Researcher: The target is a DUF1573 domain-containing protein from Mucilaginibacter.

Target sequence: MKRNIFRFLTLIVVVLCGCSNKPEEPVINFKSSVIDLGRIDFNAKPVTATFGFTNGGQKELKLISVAADCTCTIPSYTAKPIAYHEQGVIKVVFDPKAANTIGAMERSVVVRTNTKPQLHTLIVKMVVCK

Starting minibinder: SRVRRELRRARRRLRRQRRELRRVERRVERGEGTKEEFQAELDEVAEQLVSVFEDLVVLLKEPDLDQPMFGEVHALVAEVNALLVEIMEAVAAM

This is the structural model for those sequences.
Amino acid sequence: MKRNIFRFLTLIVVVLCGCSNKPEEPVINFKSSVIDLGRIDFNAKPVTATFGFTNGGQKELKLISVAADCTCTIPSYTAKPIAYHEQGVIKVVFDPKAANTIGAMERSVVVRTNTKPQLHTLIVKMVVCK
Amino acid sequence: SRVRRELRRARRRLRRQRRELRRVERRVERGEGTKEEFQAELDEVAEQLVSVFEDLVVLLKEPDLDQPMFGEVHALVAEVNALLVEIMEAVAAM
Repeated sequence: MKRNIFRFLTLIVVVLCGCSNKPEEPVINFKSSVIDLGRIDFNAKPVTATFGFTNGGQKELKLISVAADCTCTIPSYTAKPIAYHEQGVIKVVFDPKAANTIGAMERSVVVRTNTKPQLHTLIVKMVVCK
Repeated sequence: SRVRRELRRARRRLRRQRRELRRVERRVERGEGTKEEFQAELDEVAEQLVSVFEDLVVLLKEPDLDQPMFGEVHALVAEVNALLVEIMEAVAAM
């Protein structure tokens, strides 16, 4: 009986200590980390994939740097710090002519943030057609 | 040149971390440690890969970077990304 009461009290304390749903440290929450652009004509104008995210933490979220895996893929991002619950974007412009390749492919963008973990991977899928 | 030396240094660091990742994966398969030990070792590899990534970002900002060198730097970014994906998968599997 008393051991069960002690265990219940421990659970209550843990629940009370963890009832904060507002992490102090910045947290990046992507709506999706993968965007499929579908079929893209080889001669099409560049196509933009937009990765929306929010800051789930109380401290300001900062995007520090970004690098793509191909010159055919040009990333840009919200430069200002993002406050709690505020939104930002990472835009990834894919140029099929610069890729100069037909077929299904994936392109990646690595984003460094002031969160833990610091690096986040975004994937853009496409099928470039003749 | 300075860019080529830094690129070679980044490649060496990348290969070292790839070897370390493989070493940790083998220990996981053999049960030769605790989950906490493996997570700490994988966290260290990931931190070193972040450092390599930032070195590559710096190289991408060099004003005199020619196109072949630009392509080589991007290829290393892709390799860093692949290893980070492997680490995330390894952590998830534990």

Modeller: All structures and binding effects here are computed, not measured.

Researcher: Do L60I and H74F together improve predicted affinity?

Modeller: Yes, it improves. In binder helix 3, H74 hydrogen-bonds to the backbone of target A68. F74 gives that up but packs against target A67, A68 and D69, and small alanines plausibly leave room for a hydrophobic ring. Position 60, in helix 2, only grazes the target either way. Binder D43 also gains a salt bridge to target K116. The edits can't be credited separately, and both enter the parent, the design the next step builds on.

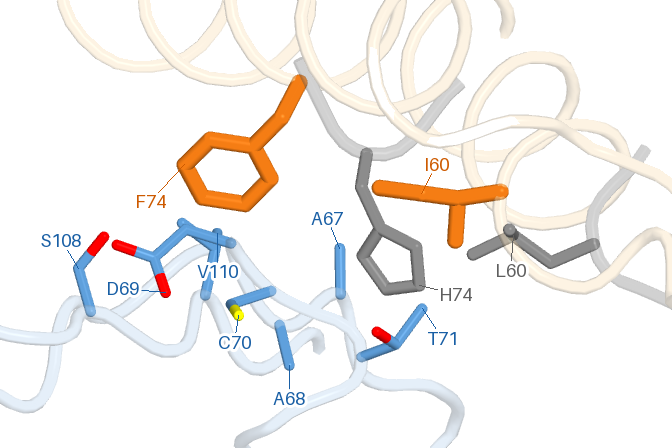
H74F and L60I near target A67, A68 and D69, with old side chains gray, new ones orange and target residues blue. Dashes in these pictures mark polar contacts in a single prediction; only those that persist from model to model count as bonds in the text.

Researcher: Is predicted binding gained or reduced with A78V?

Modeller: Greatly reduced. A78, in helix 3, has no steady target contact, and the valine variant can't be placed reliably on the target. Contacts don't explain this, though valine's branching next to the backbone may suit the helix poorly. A78 stays.

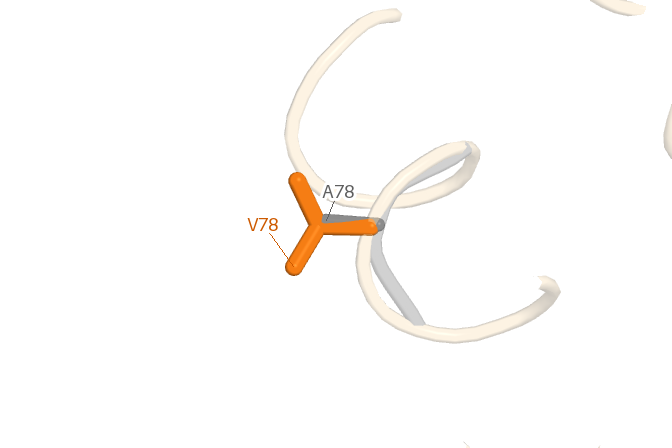
A78V laid onto the parent's pose, with no target residue close enough to draw.

Researcher: Is this binder improved by F74L?

Modeller: It appears not; predicted binding worsens sharply, and the binding arrangement becomes uncertain. Leucine is hydrophobic too, so I infer that the surface around target A67 to D69 favors a broad, flat ring. We keep F74.

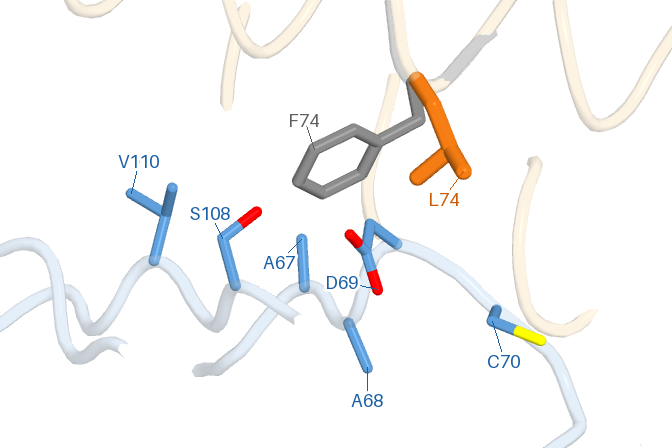
F74L laid onto the parent's pose, beside target A67 to C70, S108 and V110.

Researcher: Does L84Y improve binding, or is it a liability?

Modeller: It improves predicted binding greatly. L84, in helix 3, touches only target L119. Tyrosine keeps that contact, reaches P117 in the neighboring loop and hydrogen-bonds to the backbone of Q118. Aromatic rings pack well against proline, and the longer reach probably helps. Y84 joins the parent.

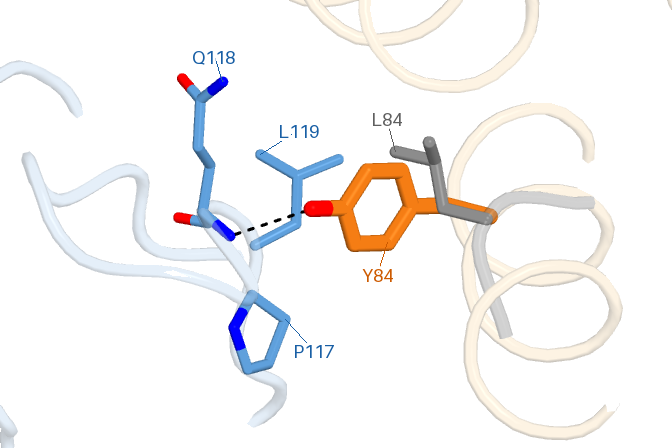
L84Y with target P117, Q118 and L119.

Researcher: If I introduce A46D, what happens to binding?

Modeller: Predicted binding increases. A46, in helix 2, makes no lasting target contact, whereas aspartate hydrogen-bonds to target Q118, plausibly adding an anchor on that loop. Other contacts shift too, including a new hydrogen bond from binder Q67 to target T71. D46 is carried forward.

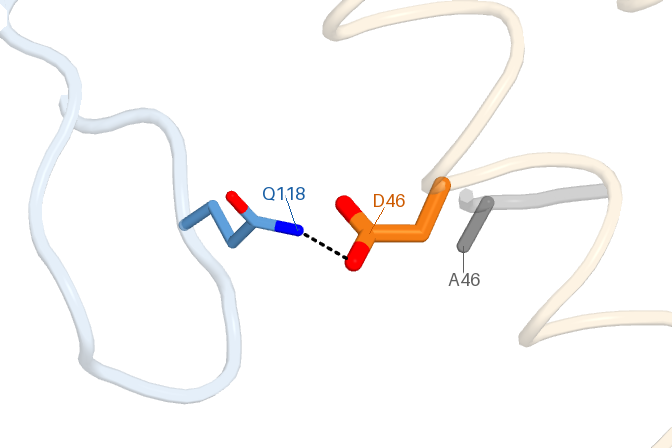
A46D with target Q118.

Researcher: Does A78M sacrifice binding strength?

Modeller: No, predicted strength is preserved. Alanine just brushes target T121, while methionine lies against S108, V110 and T121 without a clear gain. Since this longer, unbranched chain fits, valine's trouble was probably shape rather than size. The parent keeps A78.

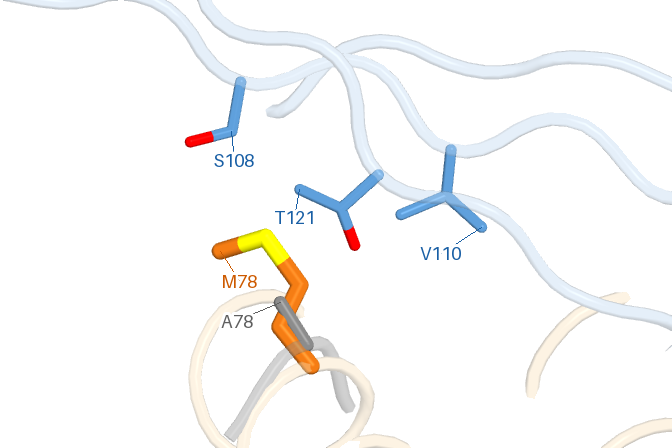
A78M with target S108, V110 and T121.

Researcher: Can you tell me whether F70Y improves affinity?

Modeller: No, predicted affinity is steady. Both rings, in helix 3, rest against target D69, and tyrosine adds a hydrogen bond to the backbone of A68. That bond may only repay the cost of taking the groups out of water. F70 remains.

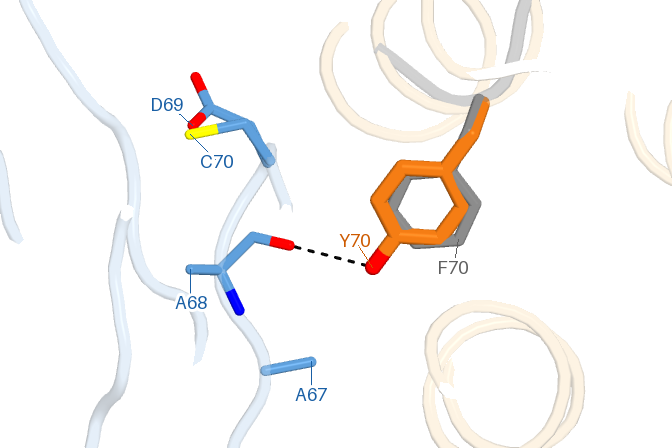
F70Y near target A67 to C70, with the old binder laid onto the new pose.

Researcher: Is binding gained or reduced with M88F?

Modeller: Neither; it's essentially unchanged in the prediction. At this helix 3 position, both side chains pack against target K116 and P117, so the ring finds no new partner. We keep M88.

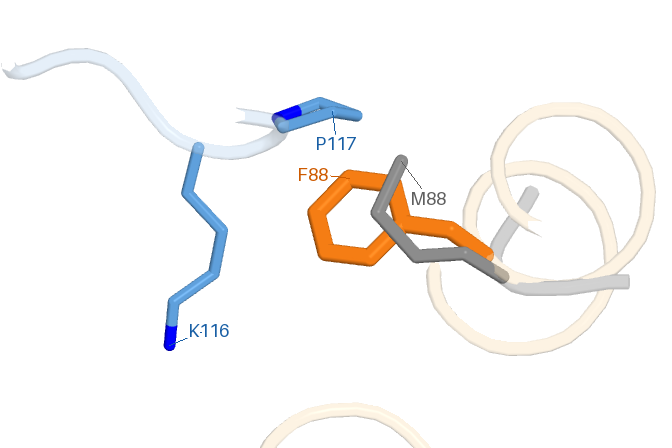
M88F with target K116 and P117.

Researcher: Is the binder improved by V50L with Q67S?

Modeller: It appears not; predicted binding hardly changes. In helix 2, leucine meets the same target residues as valine: R112, Q118 and L119. In helix 3, the short serine loses glutamine's hydrogen bond and packing with target T71. Binder D46 also loses its bond to Q118, so neither bond seems essential, unless the effects offset each other. Neither edit is kept.

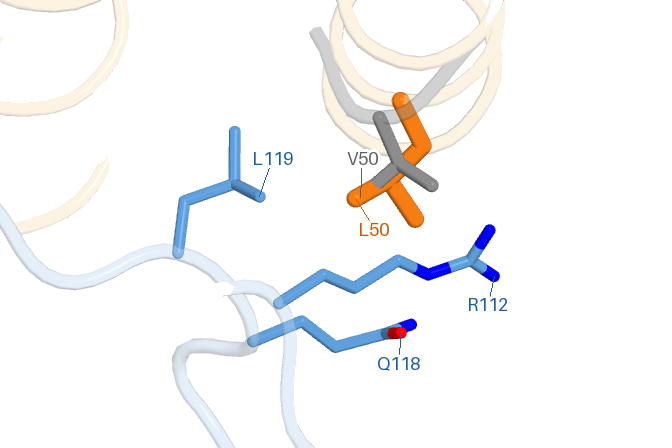
V50L with target R112, Q118 and L119.

Researcher: Do D46M and F74E improve binding, or are they a liability?

Modeller: They're a major liability in the prediction, and the binder shifts on the target. M46 loses the bond to target Q118. F74 by now spans two target strands, touching A67 to D69 and S108 to V110. Glutamate instead sits by the D69 to T71 loop and hydrogen-bonds to the T71 backbone. Losing the ring and putting a negative charge near D69 are plausible causes, but the edits aren't separated. Both are dropped.

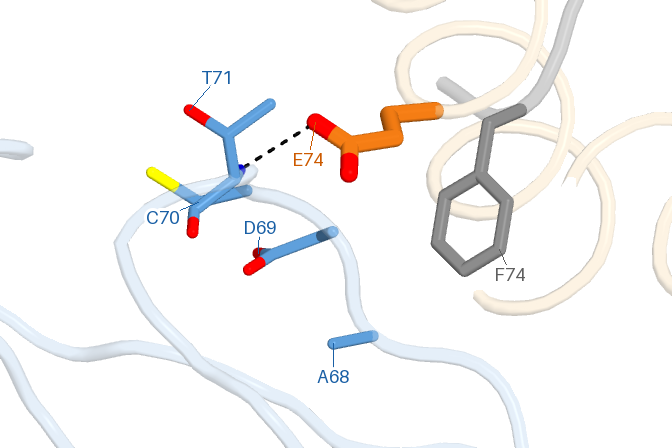
F74E near target A68 to T71, with the old binder laid onto the new pose.

Researcher: What happens to binding if I introduce D46T and V50Y?

Modeller: Predicted binding decreases steeply. T46 makes no steady contact, so the bond to target Q118 goes. Y50 has the same partners as valine, but binder D43 loses its salt bridge to K116, and binder F53 leaves S65 and V66. The bulky ring may disturb how helix 2 sits, though either edit could be responsible. The parent stands.

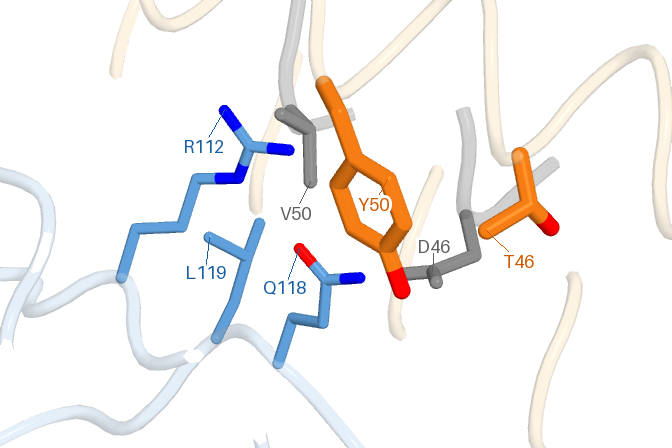
V50Y and D46T with target R112, Q118 and L119.

Researcher: Does I60S sacrifice binding strength?

Modeller: No, predicted strength holds. Isoleucine only skims target A68, C70 and T71, and serine has no steady contact. This suggests that H74F mattered more than L60I in the first step. I60 stays.

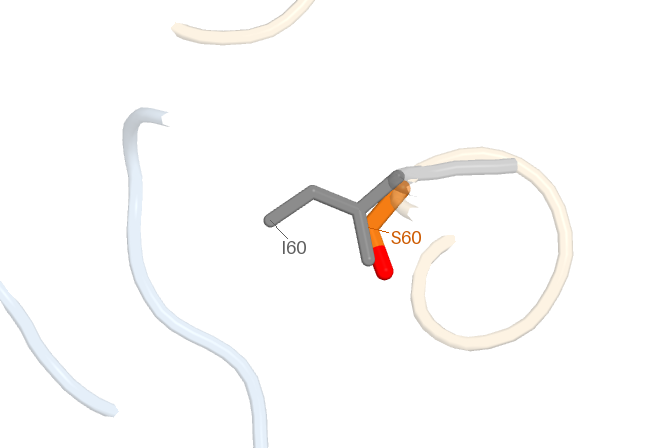
I60S with the old binder laid onto the new pose and no target residue close enough to draw.

Researcher: Do V50I and E54A improve affinity?

Modeller: No, predicted affinity stays about level. Isoleucine preserves valine's packing on target R112, Q118 and L119. Alanine, a turn further along helix 2, removes glutamate's salt bridge to R112 and hydrogen bond to S65. Either those add little or I50 compensates. Neither edit is adopted.

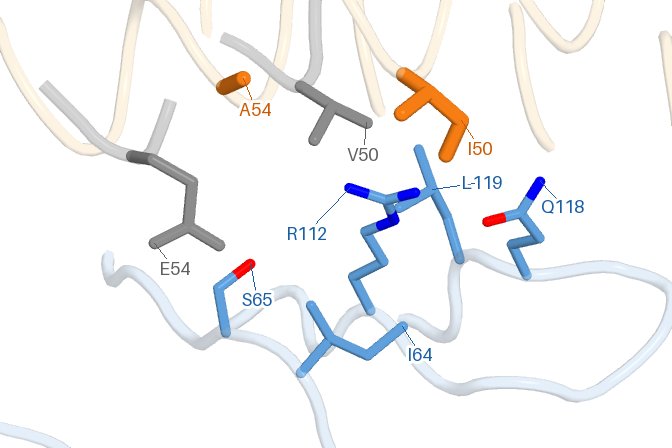
V50I and E54A with target S65, R112, Q118 and L119.

Researcher: Is binding gained or reduced with D46Y?

Modeller: Neither, by the prediction. Tyrosine replaces aspartate's bond to target Q118 with packing on P117 to L119 and hydrogen bonds to the backbone of Q118 and L119. So a negative charge seems unnecessary here, and engaging this stretch may be what counts. D46 remains.

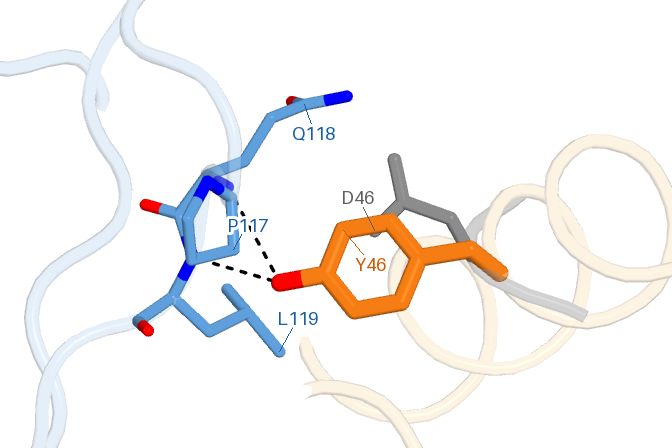
D46Y near target P117, Q118 and L119, with the old binder laid onto the new pose.

Researcher: Is the binder improved by E54S?

Modeller: It appears not; predicted binding is much the same. Serine scarcely reaches target R112, and both the salt bridge and the bond to S65 disappear. With no accompanying edit to compensate, those interactions look dispensable, perhaps because water serves these polar groups about as well. We keep E54.

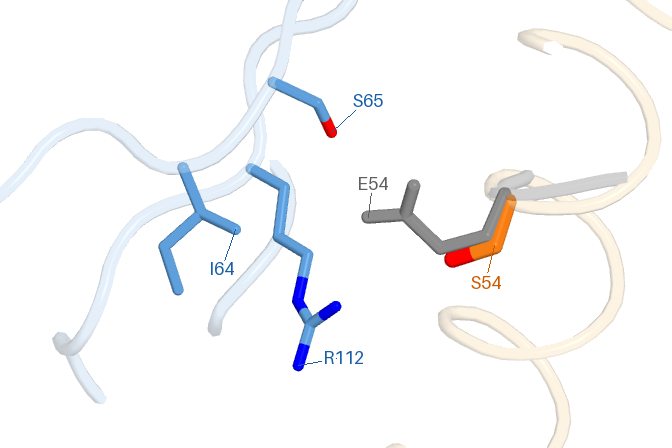
E54S with target I64, S65 and R112.

Researcher: Does F53G improve binding, or is it a liability?

Modeller: It's a liability; predicted binding falls. From helix 2, F53 covers target S65 to A67, V110, R112 and L119, a largely nonpolar patch across the strands. Glycine loses all of that contact and may also loosen the helix. F53 stays.

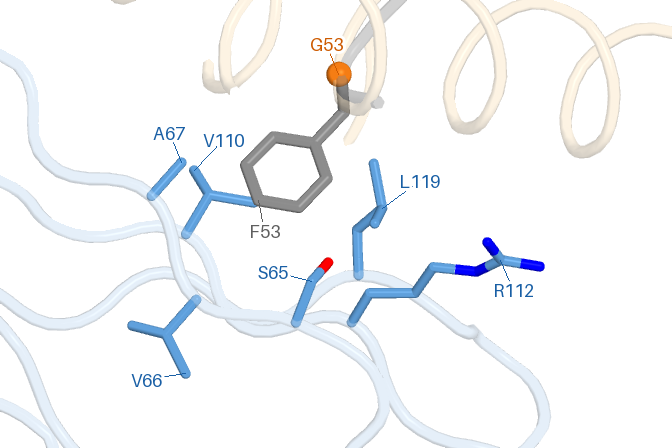
F53G with target S65, V66, A67, V110, R112 and L119.

Researcher: Which design comes out best overall?

Modeller: The one carrying A46D, L60I, H74F and L84Y. It is predicted to bind far better than the start, with a confidently modelled interface.

Final sequence: SRVRRELRRARRRLRRQRRELRRVERRVERGEGTKEEFQAELDEVDEQLVSVFEDLVVLIKEPDLDQPMFGEVFALVAEVNALYVEIMEAVAAM

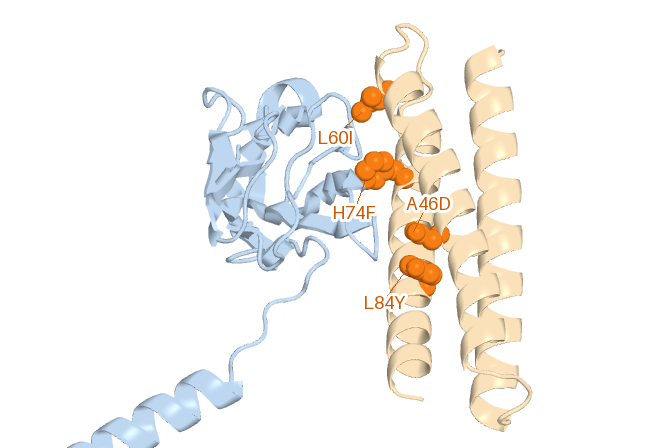
The whole final complex, with the target pale blue, the binder pale orange and side chains that differ from the start as orange spheres.

Researcher: What does this target want from a binder?

Modeller: The predictions favor phenylalanines at binder positions 53 and 74, covering the target's strands around A67 and V110. At the target's K116 to L119 stretch, they favor tyrosine at 84 and a hydrogen-bonding residue at 46, either aspartate or tyrosine. Y84 keeps its P117 packing in the final model, though not its hydrogen bond. Position 50 accommodates valine, leucine or isoleucine, while 54 and 60 tolerate small residues. The extra contacts tried at 70 and 78, and a ring at 88, bring no predicted gain.

The predictions argue against glycine at 53, leucine at 74 and valine at 78. They also disfavor D46M with F74E and D46T with V50Y, although those edits are judged only as pairs.